Designing a minibinder against MnmD

The target is bacterial tRNA (5-methylaminomethyl-2-thiouridine)(34)-methyltransferase MnmD.

Target sequence: MWRVLETGFGFGLNFLTTWAAWRADPARPRLLHFVSCEAFPVSADDLMRSLQGHGELEPLARALHAQYWGLLPGVHRLAFEGGQVLLTLYIGDAQAMLRLQQPVADAVYLDGFSPQANPELWDVHTLKAVARCCRRGTRLATW

Starting binder: DDFDIEIFTFRARREGGYLTLTVSSYVFDPDTGELTPVSPPYSRTYPADDDDEAVRRLEEQARLEFALGSLEALRARR

Predicted structure:
């Protein structure tokens, strides 16, 4: 199983890119489990508008959009590829998600984290919570 | 600690006639909350397209390469 953690879903770009990488790999693991959170989910219309410029991802974006509804606070599980791709989306803040889910991660996308920017804007408590989900070989990135 | 928590940053910028992708890495110490640079940042430069989405496309490529690298690392552990 490939386990991926993200601390801010946004428009789902990291999820769609991760899904595309999984599809493209002939030796892919049988399961992809992508765990993310978002306190302020964008509307379904805004999600599709933001992803229209990503032509290679558009079929995957349409599949996401088809299940992107009813996102009240709490845990939502969206399944794709006949259950081979699972998105667990927590509607709430990242620290609450990390306390409740305690996921083990092979890869982490850090949303809103930029070490070159003002360090006073970084949430060290969120980073410490993410660190508890890491194992030897966990890869972390931010954009 | 049995392993380092290494965080990679990827930034694409338009600088005149060029696109620059800058990659930095830091080790995070969860006991102190400190980030320590691992090595100097490095950059790669590309010819700039005229459209405003060139930076976005470069960052998308970097995202894809990170995801593929994670898959490769996962296979190496098995």
């Amino acid at each position: 199983m490939w386990r991926v953690l993200e601390t801010g879903f946004g428009f789902g770009l990291n999820f769609l890119t991760t899904w595309a990488a999984w599809r493209a790999d002939p030796a892919r693991p049988r399961l992809l489990h992508f765990v993310s959170c978002e306190a302020f989910p964008v509307s379904a219309d805004d999600l599709m508008r933001s992803l229209q410029g990503h032509g290679e991802l558009e079929p995957l974006a349409r599949a996401l959009h088809a299940q992107y509804w009813g996102l009240l606070p709490g845990v939502h599980r969206l399944a794709f590829e006949g259950g081979q791709v699972l998105l667990t989306l927590y509607i709430g803040d990242a620290q609450a998600m990390l306390r409740l889910q305690q996921p083990v991660a092979d890869a982490v996308y850090l949303d809103g984290f930029s070490p070159q920017a003002n360090p006073e804007l970084w949430d060290v408590h969120t980073l410490k919570a993410v660190a508890r989900c890491c194992r030897r070989g966990t890869r972390l990135a931010t954009w | 600690d049995d392993f380092d928590i290494e965080i990679f940053t990827f930034r694409a910028r338009r600088e005149g006639g060029y696109l620059t992708l800058t990659v930095s890495s830091y080790v995070f110490d969860p006991d102190t909350g400190e980030l320590t640079p691992v090595s100097p940042p490095y950059s790669r430069t590309y010819p700039a397209d005229d459209d405003d989405e060139a930076v976005r496309r470069l960052e998308e490529q970097a995202r894809l390469e990170f995801a593929l690298g994670s898959l490769e690392a996962l296979r190496a552990r098995r």

All structures and binding effects described here are computed predictions, not measurements.

1. Q: What does Ile7Lys/Ser24Asn/Phe66Asp/Gly69Phe do to the starting design, our first baseline? Binder Ile7 touches target Leu110 and Leu140, Ser24 hydrogen-bonds to target Gln116, Phe66 nestles among target Tyr109, Leu140 and Trp143, and Gly69 grazes target Arg139. A: The candidate is predicted to bind far more weakly. No reliable pose emerges, plausibly because charges replace two side chains on a hydrophobic surface.

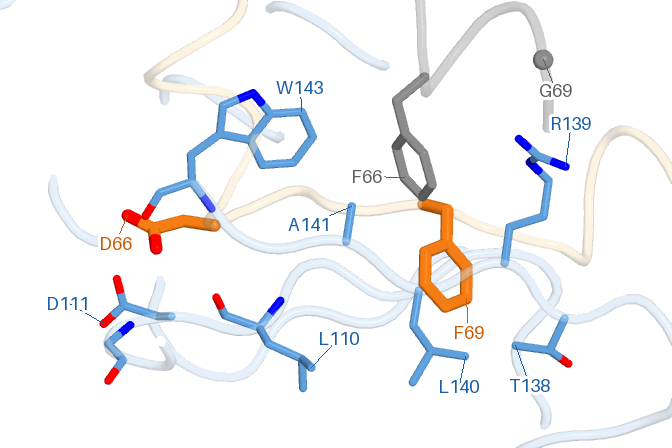
Phe66Asp/Gly69Phe overlaid on the baseline pose, with old side chains gray, new ones orange and target residues, including Leu140 and Trp143, blue. Here and below, any dashes link polar atoms that lie close in one sampled model; the text counts only contacts that most of the models share.

2. Q: How does Tyr26Lys/Phe28Thr/Ala67Ser/Arg77Gln fare? The original residues respectively meet target Pro115, Leu127 and Lys128, Trp2, and Asp106, the last through a salt bridge. A: The predicted loss is large. The binder cannot be placed with confidence; trading nonpolar contacts for polar side chains may be responsible.

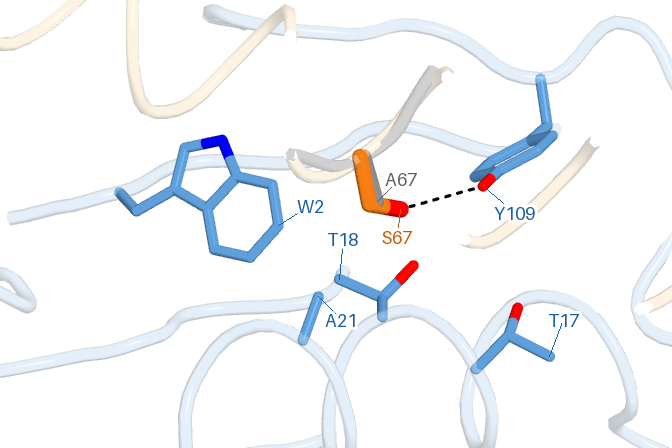
Ala67Ser near target Trp2, Thr18 and Tyr109.

3. Q: What follows from Phe8Ile/Pro30Gln/Glu60Thr/Ser70Leu? Binder Phe8 pairs its backbone with target Leu140 and Thr142, Pro30 touches target Ala131, and Glu60 and Ser70 hydrogen-bond to target His54 and Trp2, respectively. A: The calculation strongly disfavors it. Strand pairing survives, but binder Leu70 loses the hydrogen bond and takes over target Ala107 and Arg139 from binder Phe66, which suggests crowding.

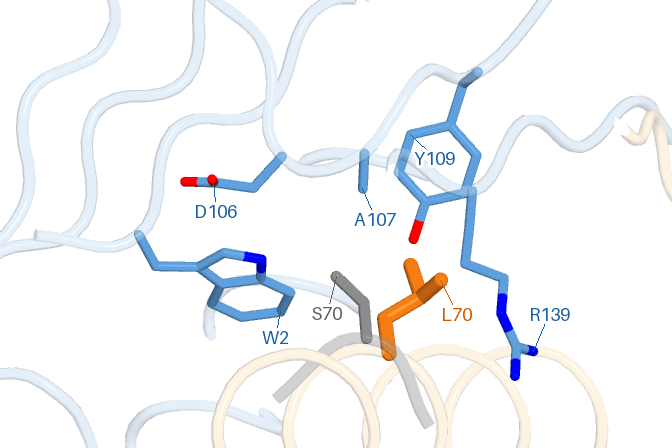
Ser70Leu beside target Trp2, Ala107 and Arg139.

4. Q: What about Glu6Asp/Arg56Ala/Glu60Lys/Leu64Val? Binder Glu6 brushes target Leu140, Arg56 and Glu60 hydrogen-bond to target His54, and Leu64 rests on target Thr17 and Ala21. A: Binding is predicted to be much weaker. Both bonds to target His54 vanish, binder Lys60 meets target Leu13, and binder Val64 reaches only target Thr17. Binder Phe10 also loses a backbone bond, so the helix changes may unsettle the strand.

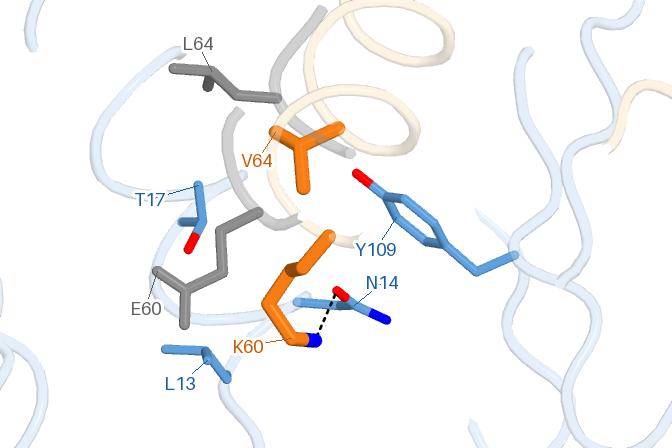
Glu60Lys/Leu64Val near target Leu13 and Thr17, with the old binder overlaid on the new pose.

5. Q: How does Phe8Val/Ala67Tyr/Leu68Met compare? Binder Phe8 pairs with the target strand, Ala67 touches target Trp2, and Leu68 touches target Ala21. A: It is predicted to impair binding severely. Binder Tyr67 reaches target Val108 and Tyr109, and Met68 adds target Trp2 and Asp25, but the pose shifts and binder Phe10 loses its contacts. The tyrosine may be too bulky here.

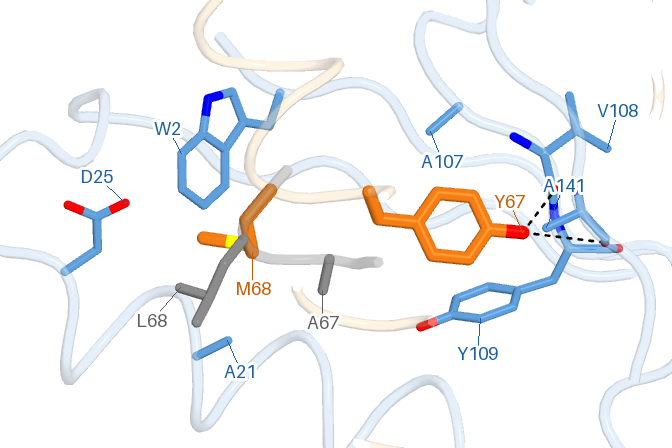
Ala67Tyr/Leu68Met among target Trp2, Ala21, Val108 and Tyr109.

6. Q: What is the effect of Phe10His/Arg11Gln/Arg56Gln/Arg77Leu? Binder Phe10 lies against target Ala141 and Trp143, Arg11 grazes target Ser114, Arg56 bonds to target His54, and Arg77 pairs with target Asp106. A: Predicted binding is about the same, and the baseline stays. Binder His10 keeps the strand pairing and target Trp143, while Gln56 still bonds to target His54. The lost salt bridge appears dispensable.

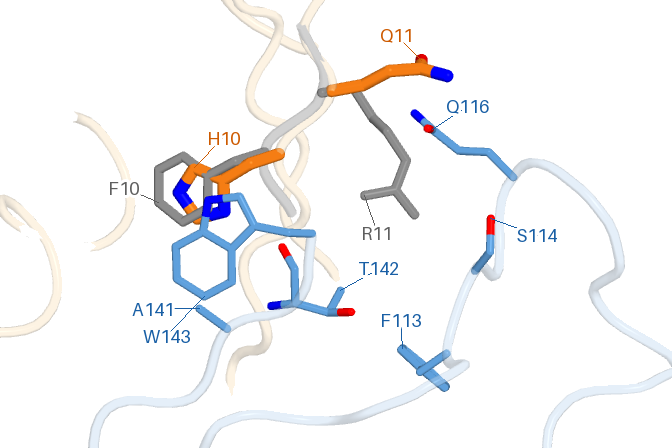
Phe10His/Arg11Gln near target Ser114, Thr142 and Trp143.

7. Q: What happens with Phe10Tyr/Ala12Ile/Leu74Tyr? Binder Phe10 touches target Ala141 and Trp143, Ala12 has no lasting contact, and Leu74 sits on target Trp2 and Pro29. A: The candidate is predicted to bind more tightly and becomes the baseline. Binder Tyr10 preserves its predecessor's contacts and Ile12 stays off the target. Binder Tyr74 adds target Met1 and Asp106, hydrogen-bonding to the methionine's backbone. Its broader ring could explain the gain, though no mutation is isolated.

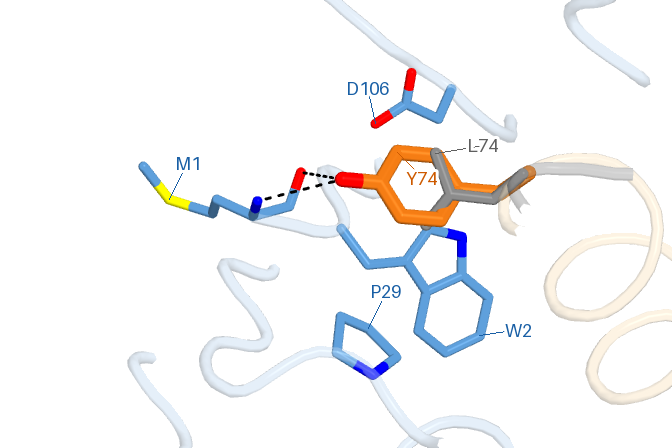
Leu74Tyr with target Met1, Trp2, Pro29 and Asp106.

8. Q: Where does Tyr26Leu/Glu60Ser/Arg77Lys lead? Binder Tyr26 now touches target Gln116, Glu60 meets target His54 and Leu57, and Arg77 engages target Asp106 and Gly137. A: The calculation is indifferent, so the baseline stands. Binder Leu26 finds target Pro115, Ser60 hydrogen-bonds to target Glu56, and Lys77 retains the salt bridge, perhaps offsetting contacts lost elsewhere.

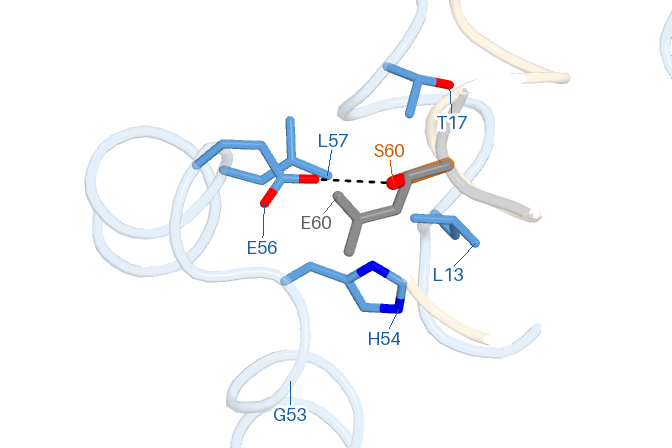
Glu60Ser near target His54, Glu56 and Leu57.

9. Q: What does Phe28Tyr/Leu35Ile/Arg56Ala/Arg63Leu do? Binder Phe28 touches target Leu127 and Lys128, Leu35 target Pro115 and Trp122, and Arg56 target Gly53 and His54; Arg63 hydrogen-bonds to target Asn14. A: Predicted binding holds level, and the mutations are not kept. Binder Tyr28 and Ile35 stay on the target while Ala56 nearly lets go. Binder Leu63 fits among target Leu13, Tyr109 and Trp143, where nonpolar contact may compensate for the missing bond.

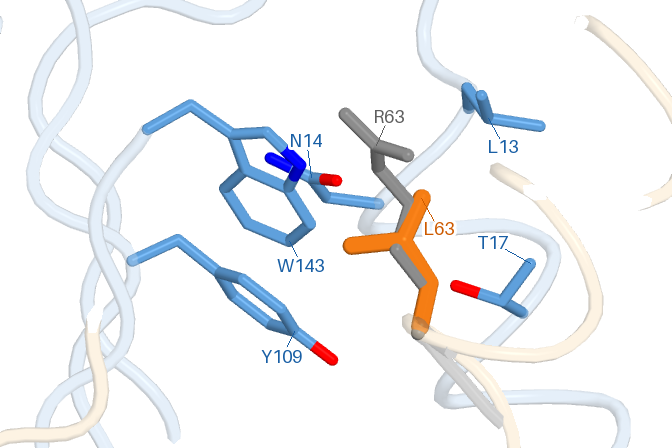
Arg63Leu among target Leu13, Asn14, Tyr109 and Trp143.

10. Q: And Tyr26Phe/Glu53Gln/Leu64Phe/Leu68Ala? Binder Tyr26 touches target Gln116, Glu53 has no stable partner, and both leucines rest on target Ala21. A: There is no clear predicted change, leaving the baseline in place. Binder Phe64 spreads over target Ala20, Ala21 and Ala24 as binder Ala68 recedes, so the size changes may cancel.

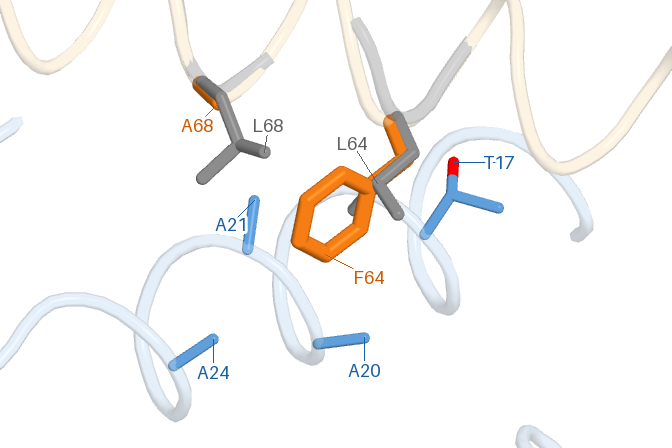
Leu64Phe/Leu68Ala facing target Ala20, Ala21 and Ala24.

11. Q: How does Phe28Met/Asp31Gly/Tyr74Phe/Arg77Phe fare? Binder Phe28 touches target Leu127 and Lys128, Asp31 grazes that lysine, Tyr74 bonds to target Met1, and Arg77 engages target Asp106 and Gly137. A: It is predicted to bind about as well and is not adopted. Binder Met28 keeps target Leu127, Gly31 bonds to target Lys128, and Phe77 leans on target Arg136. Binder Phe74 covers the same residues as tyrosine, suggesting that the ring matters more than its hydroxyl.

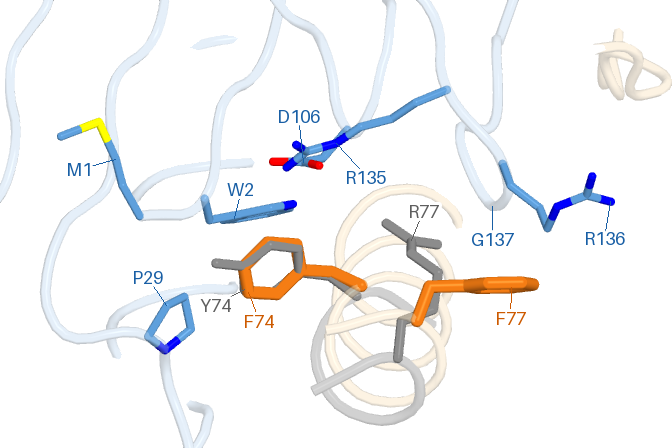
Tyr74Phe/Arg77Phe near target Met1, Trp2, Arg136 and Gly137.

12. Q: What comes of Ile7Val/Phe8Tyr/Ser24Phe/Arg78Asn? Binder Ile7 touches target Trp122, Leu127 and Leu140, Phe8 lies on target Arg139, Ser24 bonds to target Gln116, and Arg78 brushes target Met1. A: A predicted gain makes this the baseline. Binder Val7 keeps only target Leu140, Tyr8 preserves the old contacts, Phe24 rests on target Gln116, and Asn78 is free. Binder Glu6 gains a salt bridge to target Arg139. The strand may seat better, but the credit cannot be divided.

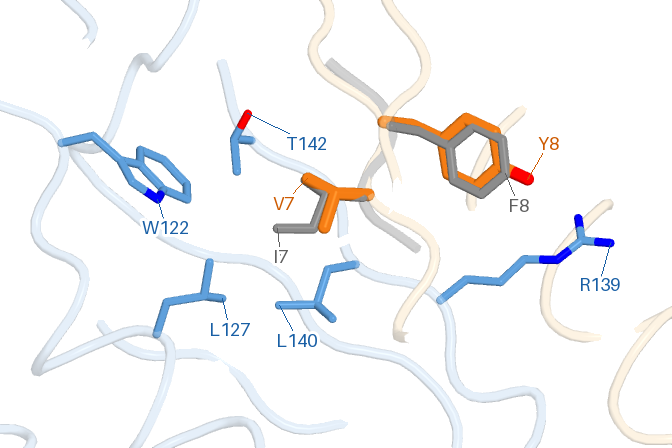
Ile7Val/Phe8Tyr beside target Arg139, Leu140 and Thr142.

13. Q: What about Tyr8Trp/Thr9Ser/Leu35Tyr/Ala67Tyr? Binder Tyr8 lies on target Arg139, Thr9 bonds to target Thr142, Leu35 touches target Pro115 and Trp122, and Ala67 skims target Trp2, Thr18 and Tyr109. A: The calculation disfavors it. Binder Tyr35 adds target Leu127 and Tyr67 bonds to target Asp25, but Ser9 switches to target Gln116, and binder Arg11 and Glu60 lose hydrogen bonds. Bulk at binder position 67 may again disturb the fit elsewhere.

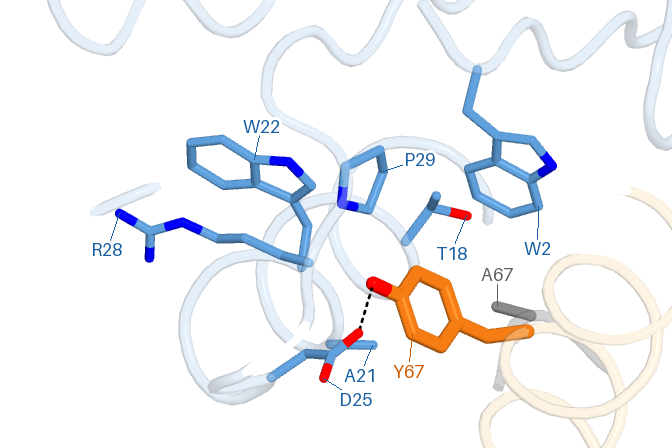
Ala67Tyr among target Trp2, Ala21, Trp22 and Asp25.

14. Q: How does Tyr8Asn/Ala67Leu/Arg77Thr compare? Binder Tyr8 covers target Arg139, Ala67 sits lightly by target Trp2, and Arg77 bonds to the backbone of target Arg136 and Gly137. A: The result is a predicted loss. Binder Leu67 presses on target Trp2, Thr18 and Tyr109, but Thr77 disengages. Binder Asn8 keeps the strand pairing yet leaves target Arg139, as does binder Glu6, so the missing ring may contribute.

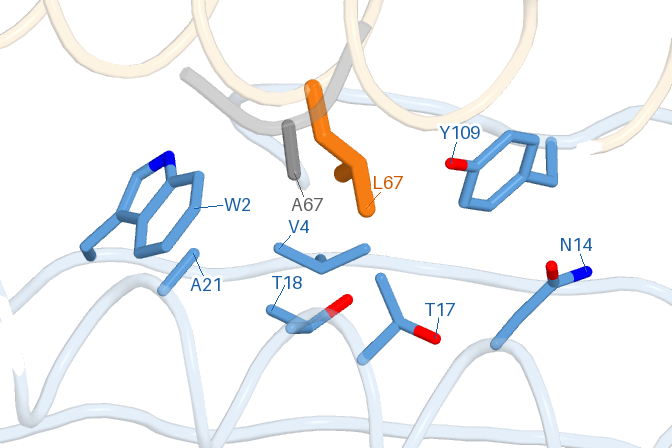
Ala67Leu near target Trp2, Thr18 and Tyr109.

15. Q: What follows from Ile5Glu/Val7Phe/Arg11Tyr/Arg56Tyr? Binder Ile5 touches target Ala131, Cys134 and Leu140, Val7 shares that leucine, Arg11 bonds to target Ser114 and Trp143, and Arg56 meets target His54. A: It is predicted to bind far more weakly. Binder Phe7 gains neighbors and Tyr56 bonds to target His54, but Tyr11 lacks the arginine's bonds. Binder Glu5 puts a charge against target Leu140, probably a costly place to shed water.

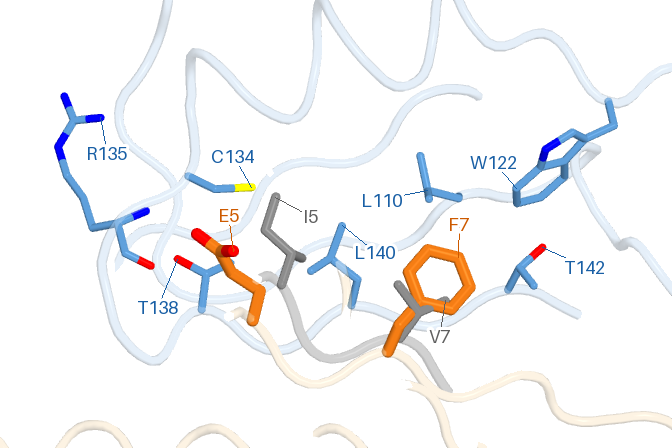
Ile5Glu/Val7Phe near target Trp122, Cys134 and Leu140.

16. Q: What happens with Arg11His/Pro30Ala/Glu60Tyr/Phe66Ile? Binder Arg11 bonds to target Ser114 and Trp143, Pro30 touches target Ala131, Glu60 bonds to target His54, and Phe66 spans target Ala107 to Tyr109 and Arg139 to Ala141. A: The mutations are predicted to impair binding greatly. Binder His11 and Ala30 largely disengage, and Tyr60 trades its hydrogen bond for contacts around target Leu13. Binder Ile66 keeps only target Ala141 and a backbone bond to target Arg139, likely leaving the pocket underfilled.

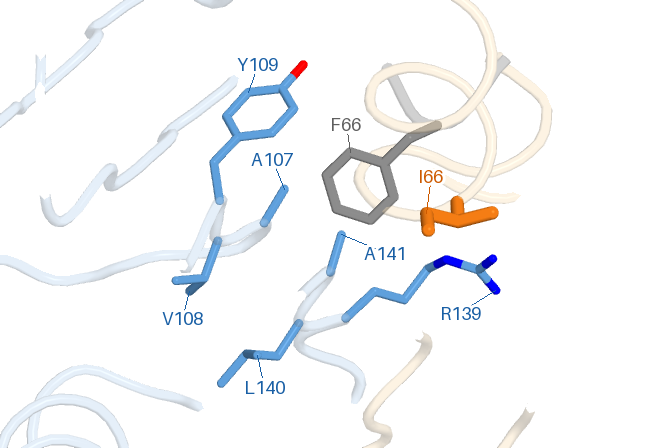
Phe66Ile beside target Tyr109, Arg139 and Ala141.

The best design is candidate 12, which carries Ile7Val/Phe8Tyr/Phe10Tyr/Ala12Ile/Ser24Phe/Leu74Tyr/Arg78Asn. It has a confidently modelled interface and is predicted to bind more tightly than the start.

Final binder: DDFDIEVYTYRIRREGGYLTLTVFSYVFDPDTGELTPVSPPYSRTYPADDDDEAVRRLEEQARLEFALGSLEAYRARN

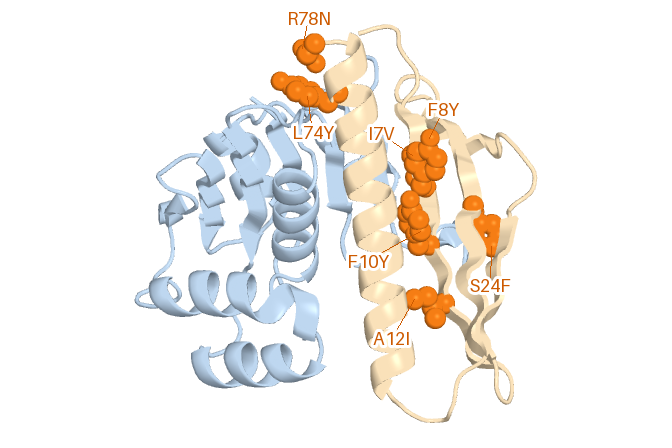
The final complex, with the target pale blue, the binder pale orange and changed side chains as orange spheres.

The predictions favor a binder strand that pairs with target Leu140 and Thr142, with nonpolar side chains at binder positions 5 and 7 and rings at 8 and 10. On the binder helix, they favor Phe66 across the target's strands, a small Ala67, and an aromatic residue at 74 against target Trp2 and Pro29. Binder positions 56, 63 and 77 tolerate some variety, while 26 and 28 accept other sizeable hydrophobic residues. Because mutations come in groups, the cautions are inferences: avoid charges at binder positions 5, 7 and 66, a smaller residue at 66, and extra bulk at 67 or 70, even where it adds contacts.